Nanobody substitutions against a Chitinophaga carboxypeptidase regulatory-like domain-containing protein

Target, the Chitinophaga protein (possibly a single domain of it): MNRFLPFLLLFSLAGFAQQKSVYIINGREVDSAEMVGVKIKKIDVATGLRSTGMHERGGKRVLIVHLEDEQYNLFGIVTNERGKPIANAKVDTVQTDACGHFYLKGVKAGSRIMISRKGYADQFIDIYKRPDDLLTVQLRKK

Starting nanobody, numbered sequentially like the target: QVQLVESGGGLVQAGGSLRLSCAASGSISGYLITGWYRQAPGKQRELVAAILSGGAIKYADSVKGRFTLSRDNAKNTVYLQMNSLKPEDTAVYYCNVDFGESYWGQGTQVTVSS

Modelled complex:
Amino acid sequence: MNRFLPFLLLFSLAGFAQQKSVYIINGREVDSAEMVGVKIKKIDVATGLRSTGMHERGGKRVLIVHLEDEQYNLFGIVTNERGKPIANAKVDTVQTDACGHFYLKGVKAGSRIMISRKGYADQFIDIYKRPDDLLTVQLRKK
Amino acid sequence: QVQLVESGGGLVQAGGSLRLSCAASGSISGYLITGWYRQAPGKQRELVAAILSGGAIKYADSVKGRFTLSRDNAKNTVYLQMNSLKPEDTAVYYCNVDFGESYWGQGTQVTVSS
């Protein structure tokens, strides 16, 4: 009989409290869902969160994350909310073609890319890792 | 959810060595941060050594050159080799993995006597 499993559950609730971690990349808070596949080169643990012994029910652990020095080539499409391609949308230094496609070379890990088109609200995407697939960006009319 | 079990702590004389082990209940290679923290009486818990998702290993300045962190992914186990131990290394050592949620082991006591 594994007597430690019941004790560990009690201690996990009281003594091994789960603690949320907050990631900061380039001064911006990044949700853990966006950290999937991210490669970290260096971390700094920010001082200033209160921690009191083994009962860490309080503040979040703040991690300042420095990404690997990587660059990515981005391929994607810009559409409206109905999925119709948008030509001539500005994507950082390039524009989408007639089919709404763009190719942006040499984007550094951690970059924030602005996507804009007259008549549409600006959109931003943060590039924390090599994209797995075609990037899809939707613009919403103003 | 992963469970972590530490072992290898104990009493050792200054200048001695210990090897800590952390056995995980499942794969740990997917975590952003995997490593060891320690907490001495009356002090805040501090990072000792961590493997980062990019492959780099960070060590606290106080342990560089004396401690070595390693991981065996096939065994889901993390090791901390501690050489040239000093009385100031006396602490409870905790295994930790982090991916938005932090999971901790129960801790293992390391006591270094003069």
């Amino acid at each position: 009989m594994n007597r430690f499993l019941p004790f560990l559950l009690l201690f996990s609730l009281a003594g091994f409290a789960q603690q949320k971690s907050v990631y900061i990349i380039n001064g911006r808070e990044v949700d853990s869902a966006e950290m999937v596949g991210v490669k970290i080169k260096k971390i700094d643990v920010a001082t200033g969160l209160r921690s009191t012994g083994m009962h860490e029910r309080g503040g979040k652990r703040v991690l300042i994350v420095h990404l690997e020095d990587e660059q990515y080539n981005l391929f994607g499409i810009v559409t409206n909310e109905r999925g119709k391609p948008i030509a001539n949308a500005k994507v950082d230094t390039v524009q989408t073609d007639a089919c709404g496609h763009f190719y942006l070379k040499g984007v550094k890990a951690g970059s924030r890319i602005m996507i804009s088109r007259k008549g549409y609200a600006d959109q931003f995407i943060d590039i924390y890792k090599r994209p797995d697939d075609l990037l899809t960006v939707q613009l919403r009319k103003k | 959810q992963v469970q972590l079990v530490e072992s290898g702590g104990g009493l050792v004389q200054a200048g001695g060595s210990l090897r800590l082990s952390c056995a995980a209940s499942g794969s740990i290679s997917g975590y952003l941060i995997t490593g060891w923290y320690r907490q001495a009486p009356g002090k805040q818990r501090e990072l000792v050594a961590a493997i980062l998702s990019g492959g780099a290993i960070k060590y606290a300045d106080s342990v560089k050159g004396r401690f070595t962190l390693s991981r065996d992914n096939a065994k889901n186990t993390v090791y901390l080799q501690m050489n040239s131990l000093k009385p100031e290394d006396t602490a409870v050592y905790y295994c930790n993995v982090d991916f938005g949620e932090s999971y901790w082991g129960q801790g293992t006591q390391v006591t270094v006597s003069s």

All structures and binding outcomes here were predicted from models of the complex, not measured.

The first design, S53->R/E101->G, underperformed the starting nanobody in silico. In CDR2, S53 had hydrogen bonded to the target backbone at V38 and I40, while in CDR3, E101 had packed against the target's K20 and formed a salt bridge with it. Glycine cannot keep that charge pair, and arginine brings a long, positive side chain to a lysine-rich stretch. Either could have hurt, but the variant could not be placed reliably on the target. The starting sequence remained the template, meaning the best design so far.

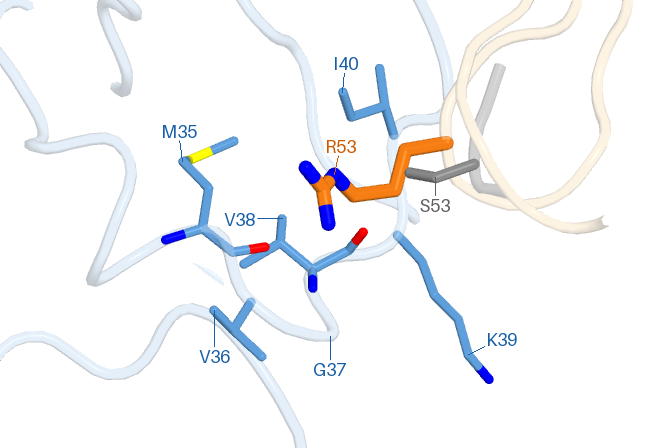
S53->R laid onto the starting pose beside target residues M35 to I40, with the old side chain gray, the new one orange and the target's residues blue. Here and below, any dashes link polar atoms that lie close in one sampled model; the discussion ignores those that don't recur across predictions.

A56->Q/S102->G also reduced predicted binding. A56 in CDR2 had only grazed the target's K41. S102 in CDR3 had done more, pairing backbones with the target's Q19, packing against it and hydrogen bonding to R61. Glycine removes the hydroxyl and loosens the backbone, a plausible cost, although the pose was uncertain and the larger residue at 56 may have contributed. Neither substitution was kept.

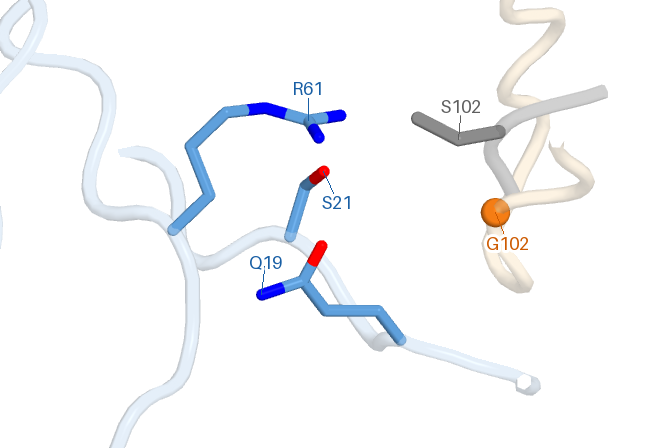
S102->G with target residues Q19, S21 and R61.

With S53->Q alone, predicted binding was essentially unchanged. Glutamine is neutral and can hydrogen bond like serine, but with a longer reach. No dependable pose showed whether it replaced serine's bonds to the target's V38 and I40, and the template stayed as it was.

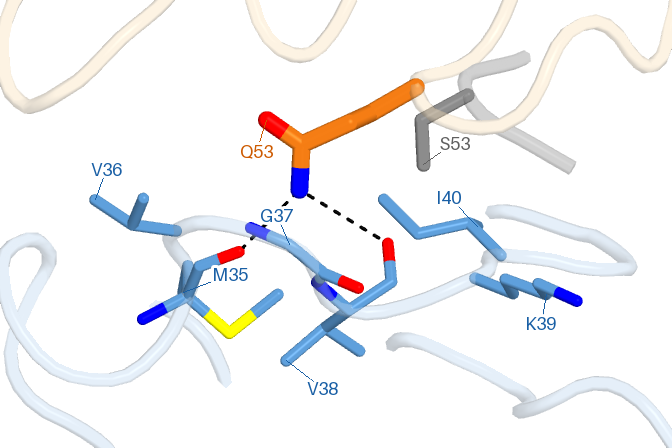
S53->Q near the target segment from M35 to I40.

G100->H underperformed in silico. This CDR3 glycine had used its backbone to hydrogen bond with the target's S21 and Y23. Such a close approach may leave little room for a rigid ring, though the variant's placement was too uncertain to confirm a clash. Glycine was retained.

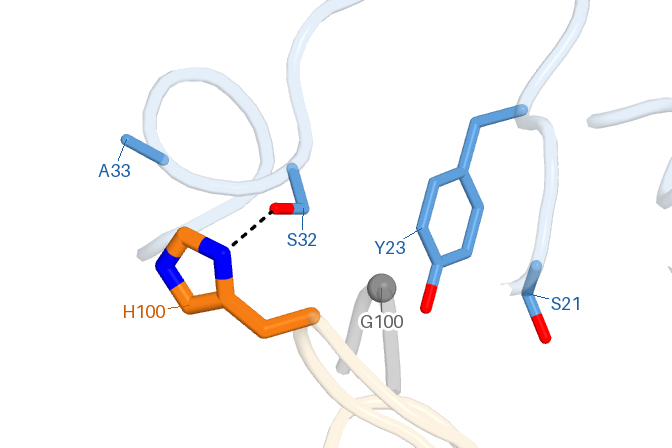
G100->H with target residues S21, Y23, S32 and A33.

The CDR3 pair D98->E/F99->Y improved predicted binding by a wide margin. D98 had hydrogen bonded to the target's S21 and Y23 and formed a salt bridge with R61. Glutamate, one methylene longer, kept all of this and also packed against the target's L63. F99 had rested on the target's M35 and V36, whereas tyrosine only brushed Y23. Elsewhere, the binder's framework W104 came to lie against the target's R61, and the binder's G100 lost its backbone pairing with S21. Extra packing around a preserved salt bridge is an attractive explanation, but neither substitution was tested alone, so the credit belongs to the pair. This became the template.

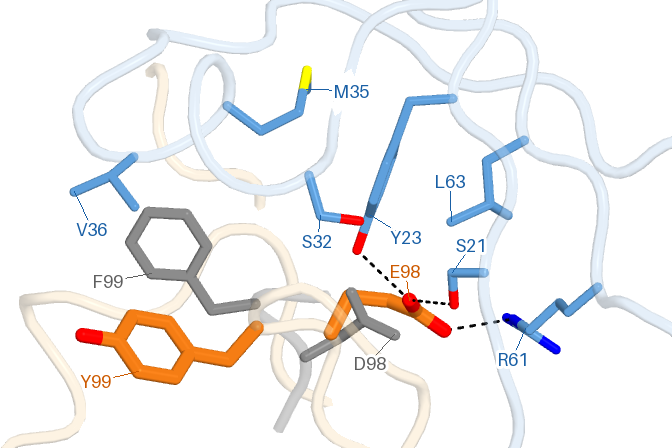
D98->E/F99->Y among target residues S21, Y23, S32, M35, V36, R61 and L63.

K58->N, in CDR2, outperformed that template in silico. Lysine had made only glancing contact with the target's I43, while asparagine packed against K42 and hydrogen bonded to the I43 backbone. A short amide suits the exposed edge of a strand, and removing a positive charge near the target's K41 and K42 probably helped too. The pose shifted, bringing the binder's framework Y37 and L47 against the target's R61 and V45 respectively, while the binder's S102 stopped packing on Q19. N58 was carried forward.

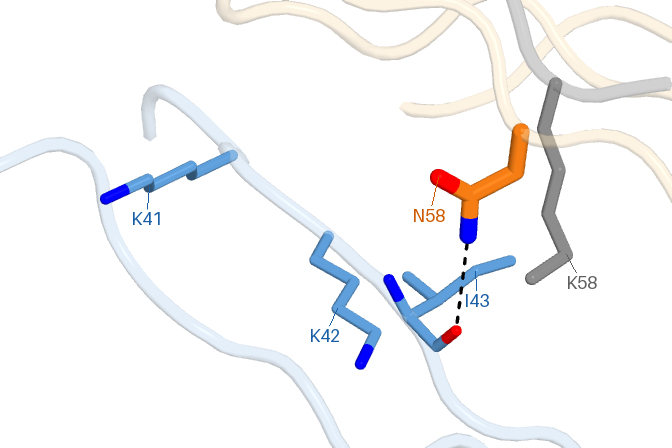
K58->N beside target residues K41, K42 and I43.

G100->Q made no real difference to predicted binding. In this template the glycine lay only lightly against the target's Y23 and S32. Glutamine made a backbone-mediated hydrogen bond with S32 and packed against the target's A33 and V36. The position could therefore take a flexible side chain, at least in this background, but the added contacts brought no gain, for reasons the model did not reveal. The template kept G100.

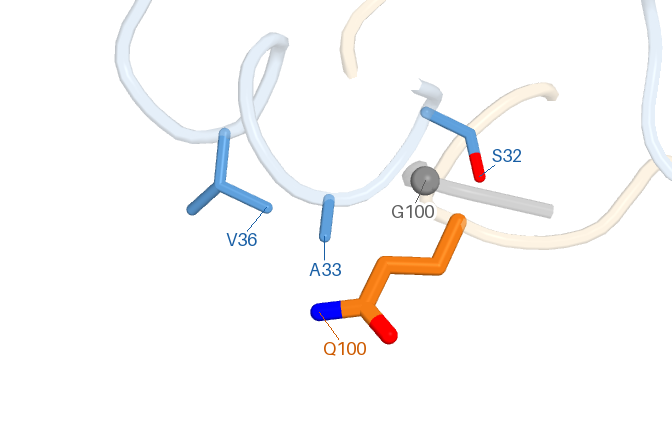
G100->Q with target residues S32, A33 and V36.

Predicted binding fell sharply with G54->D. The CDR2 glycine had formed a backbone-to-backbone hydrogen bond with the target's I40. Aspartate might seem a good partner for the target's nearby K39 and K41, but it restricts the backbone and also brings a negative charge toward the target's E68. Crowding, strain or repulsion could each be responsible, and no trustworthy pose emerged to distinguish them. The substitution was dropped.

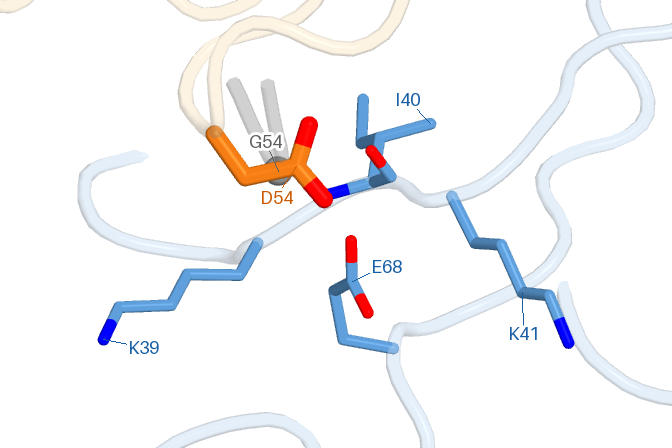
G54->D laid onto the template's pose, with target residues K39, I40, K41 and E68.

S53->N/S102->L underperformed heavily in silico. S53 had still been bonding to the target backbone at V38 and I40, and S102 to the target's R61. Asparagine retains hydrogen bonding ability with a different geometry, whereas leucine is bulkier and has no polar group to offer arginine. That makes leucine a reasonable suspect, but with two changes and no settled pose, the blame could not be assigned. Both serines stayed.

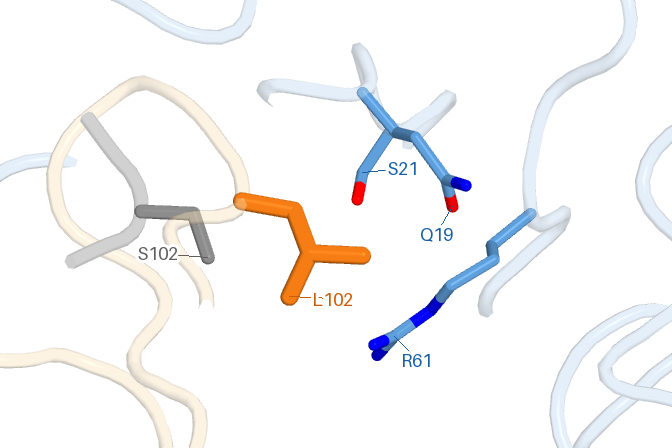
S102->L next to target residues Q19, S21 and R61.

S53->Q, now on the template carrying N58, E98 and Y99, improved predicted binding. Where serine had bonded to the target backbone at V38 and I40, glutamine reached the backbone of M35 and V38, packed against G37 and paired its own backbone with I40. The binder's A56 and N58 gained contacts with the target's K41, and E98 packed against the target's Y23. In exchange, the binder's G54 lost its bond to I40, and L47 left the target's V45.

A long, neutral amide appears well suited to the exposed backbone of this target loop. Since the same substitution had made no difference in the starting nanobody, its benefit seemed to depend on the intervening changes, perhaps through the shifted pose. Q53 joined the template.

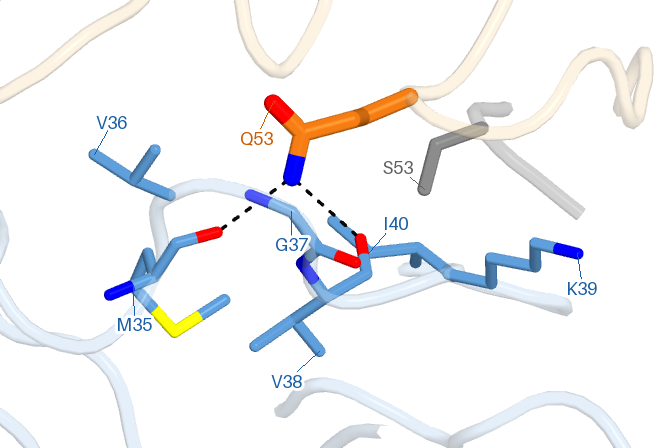
S53->Q in the updated template, alongside target residues M35 to I40.

A56->S reduced predicted binding. Alanine had packed against the target's K41, and serine kept that contact while adding a hydrogen bond to the target's E68. However, the binder's L32 lost its packing on I40, and the binder's Y99 lost a hydrogen bond it had by then formed with the target's S32 backbone. The new bond, likely competing with water, apparently did not repay those losses. Alanine was retained.

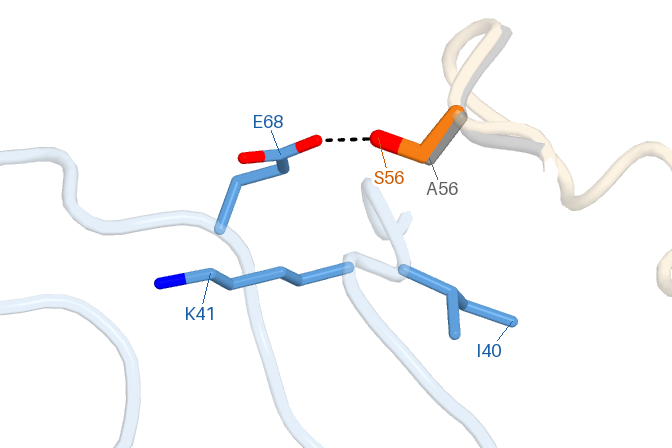
A56->S with target residues I40, K41 and E68.

L52->H caused a large drop in predicted binding. This CDR2 leucine had packed against the target's I40, K42 and I43, a surface offering two isoleucines and the hydrocarbon stem of a lysine. A flat, polar imidazole is probably a poor match for that patch, although the model could not position the variant with any certainty. L52 stayed.

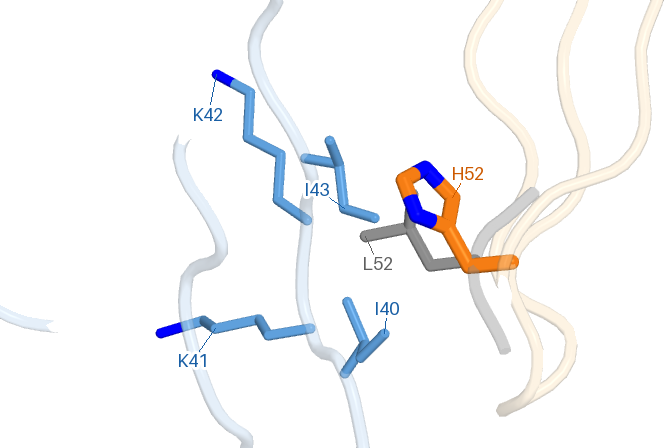
L52->H against target residues I40 to I43.

For L32->I/Y103->R, predicted binding was about level with the template. In CDR1, isoleucine preserved leucine's packing on the target's Y23 and M35 but lost I40. In CDR3, Y103 had no consistent contact in this template, and arginine merely skimmed the target's A17 and Q18. A conservative hydrophobic swap and a peripheral change may both have been tolerated, or their effects may have cancelled. Neither was adopted.

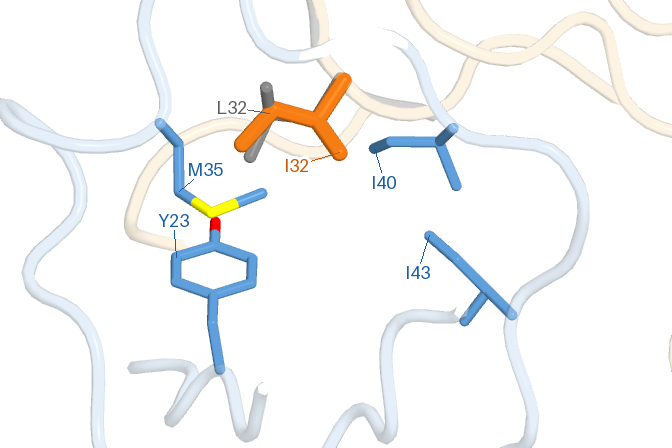
L32->I with target residues Y23, M35, I40 and I43.

Q53->R/A56->G fell far below the template in silico. It replaced the glutamine that had engaged the target's M35, G37, V38 and I40, and removed the methyl group that had rested on K41. Arginine at 53 had now appeared in two underperforming designs, consistent with a poor fit near the target's lysines. Both included a second substitution and lacked a reliable pose, however, so this remained an inference. The template was left alone.

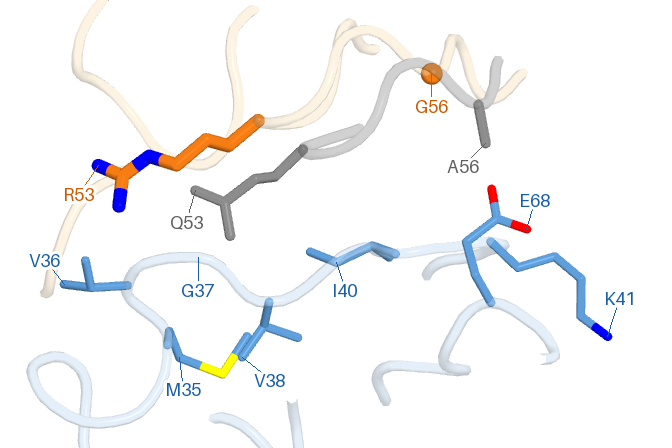
Q53->R/A56->G with target residues M35 to V38, I40, K41 and E68.

S102->K on its own greatly reduced predicted binding. Serine had paired backbones with the target's Q19 and hydrogen bonded to R61. Lysine would put a long, positive side chain beside that arginine, though its actual placement was unresolved. Together with the glycine and leucine designs, this suggested a need for a small polar side chain here, and serine was kept.

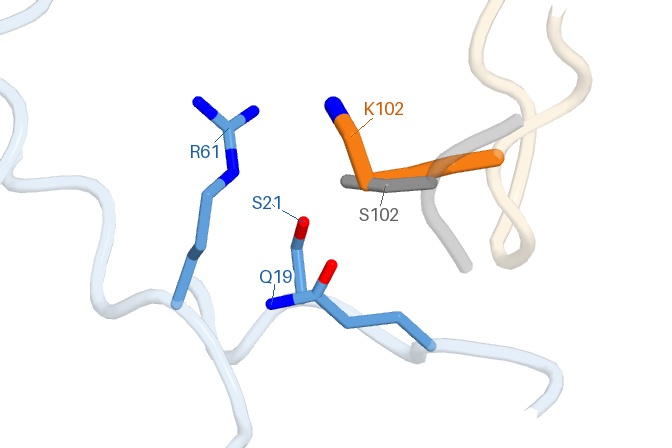
S102->K near target residues Q19, S21 and R61.

The best design overall carried S53->Q/K58->N/D98->E/F99->Y. It far outperformed the starting nanobody in silico, and its interface was modelled with confidence.

Its sequence: QVQLVESGGGLVQAGGSLRLSCAASGSISGYLITGWYRQAPGKQRELVAAILQGGAINYADSVKGRFTLSRDNAKNTVYLQMNSLKPEDTAVYYCNVEYGESYWGQGTQVTVSS

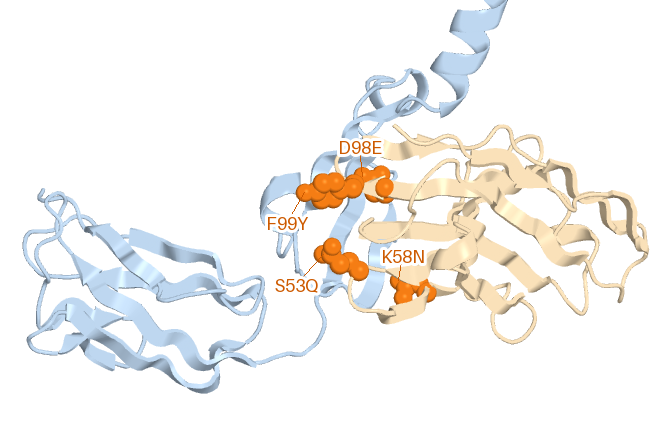
The whole final complex, with the target pale blue, the binder pale orange and the side chains that differ from the start as orange spheres.

The predictions favor a binder that holds this target in two areas. Around the target's S21, Y23 and R61, they favor an acidic residue at binder position 98, best as glutamate together with Y99, and a small hydroxyl at 102. The binder's Y37 and W104 also met R61, G100 bonded to S21 and Y23, and E101 lay against K20, although none of these was shown to be essential.

Along the target's M35 to I43, the predictions favor neutral amides that bond to exposed backbone, Q53 and N58, supported by hydrophobic packing from the binder's L32, I33 and especially L52. Glycine at 54 and alanine at 56 were preferred to the alternatives tried. The clearest things to avoid are histidine at 52, aspartate at 54 and lysine at 102, with weaker evidence against histidine at 100, serine at 56 and arginine at 53. More generally, positive charge facing the target's lysines or R61 looked unfavorable, and an added contact did not always improve predicted binding.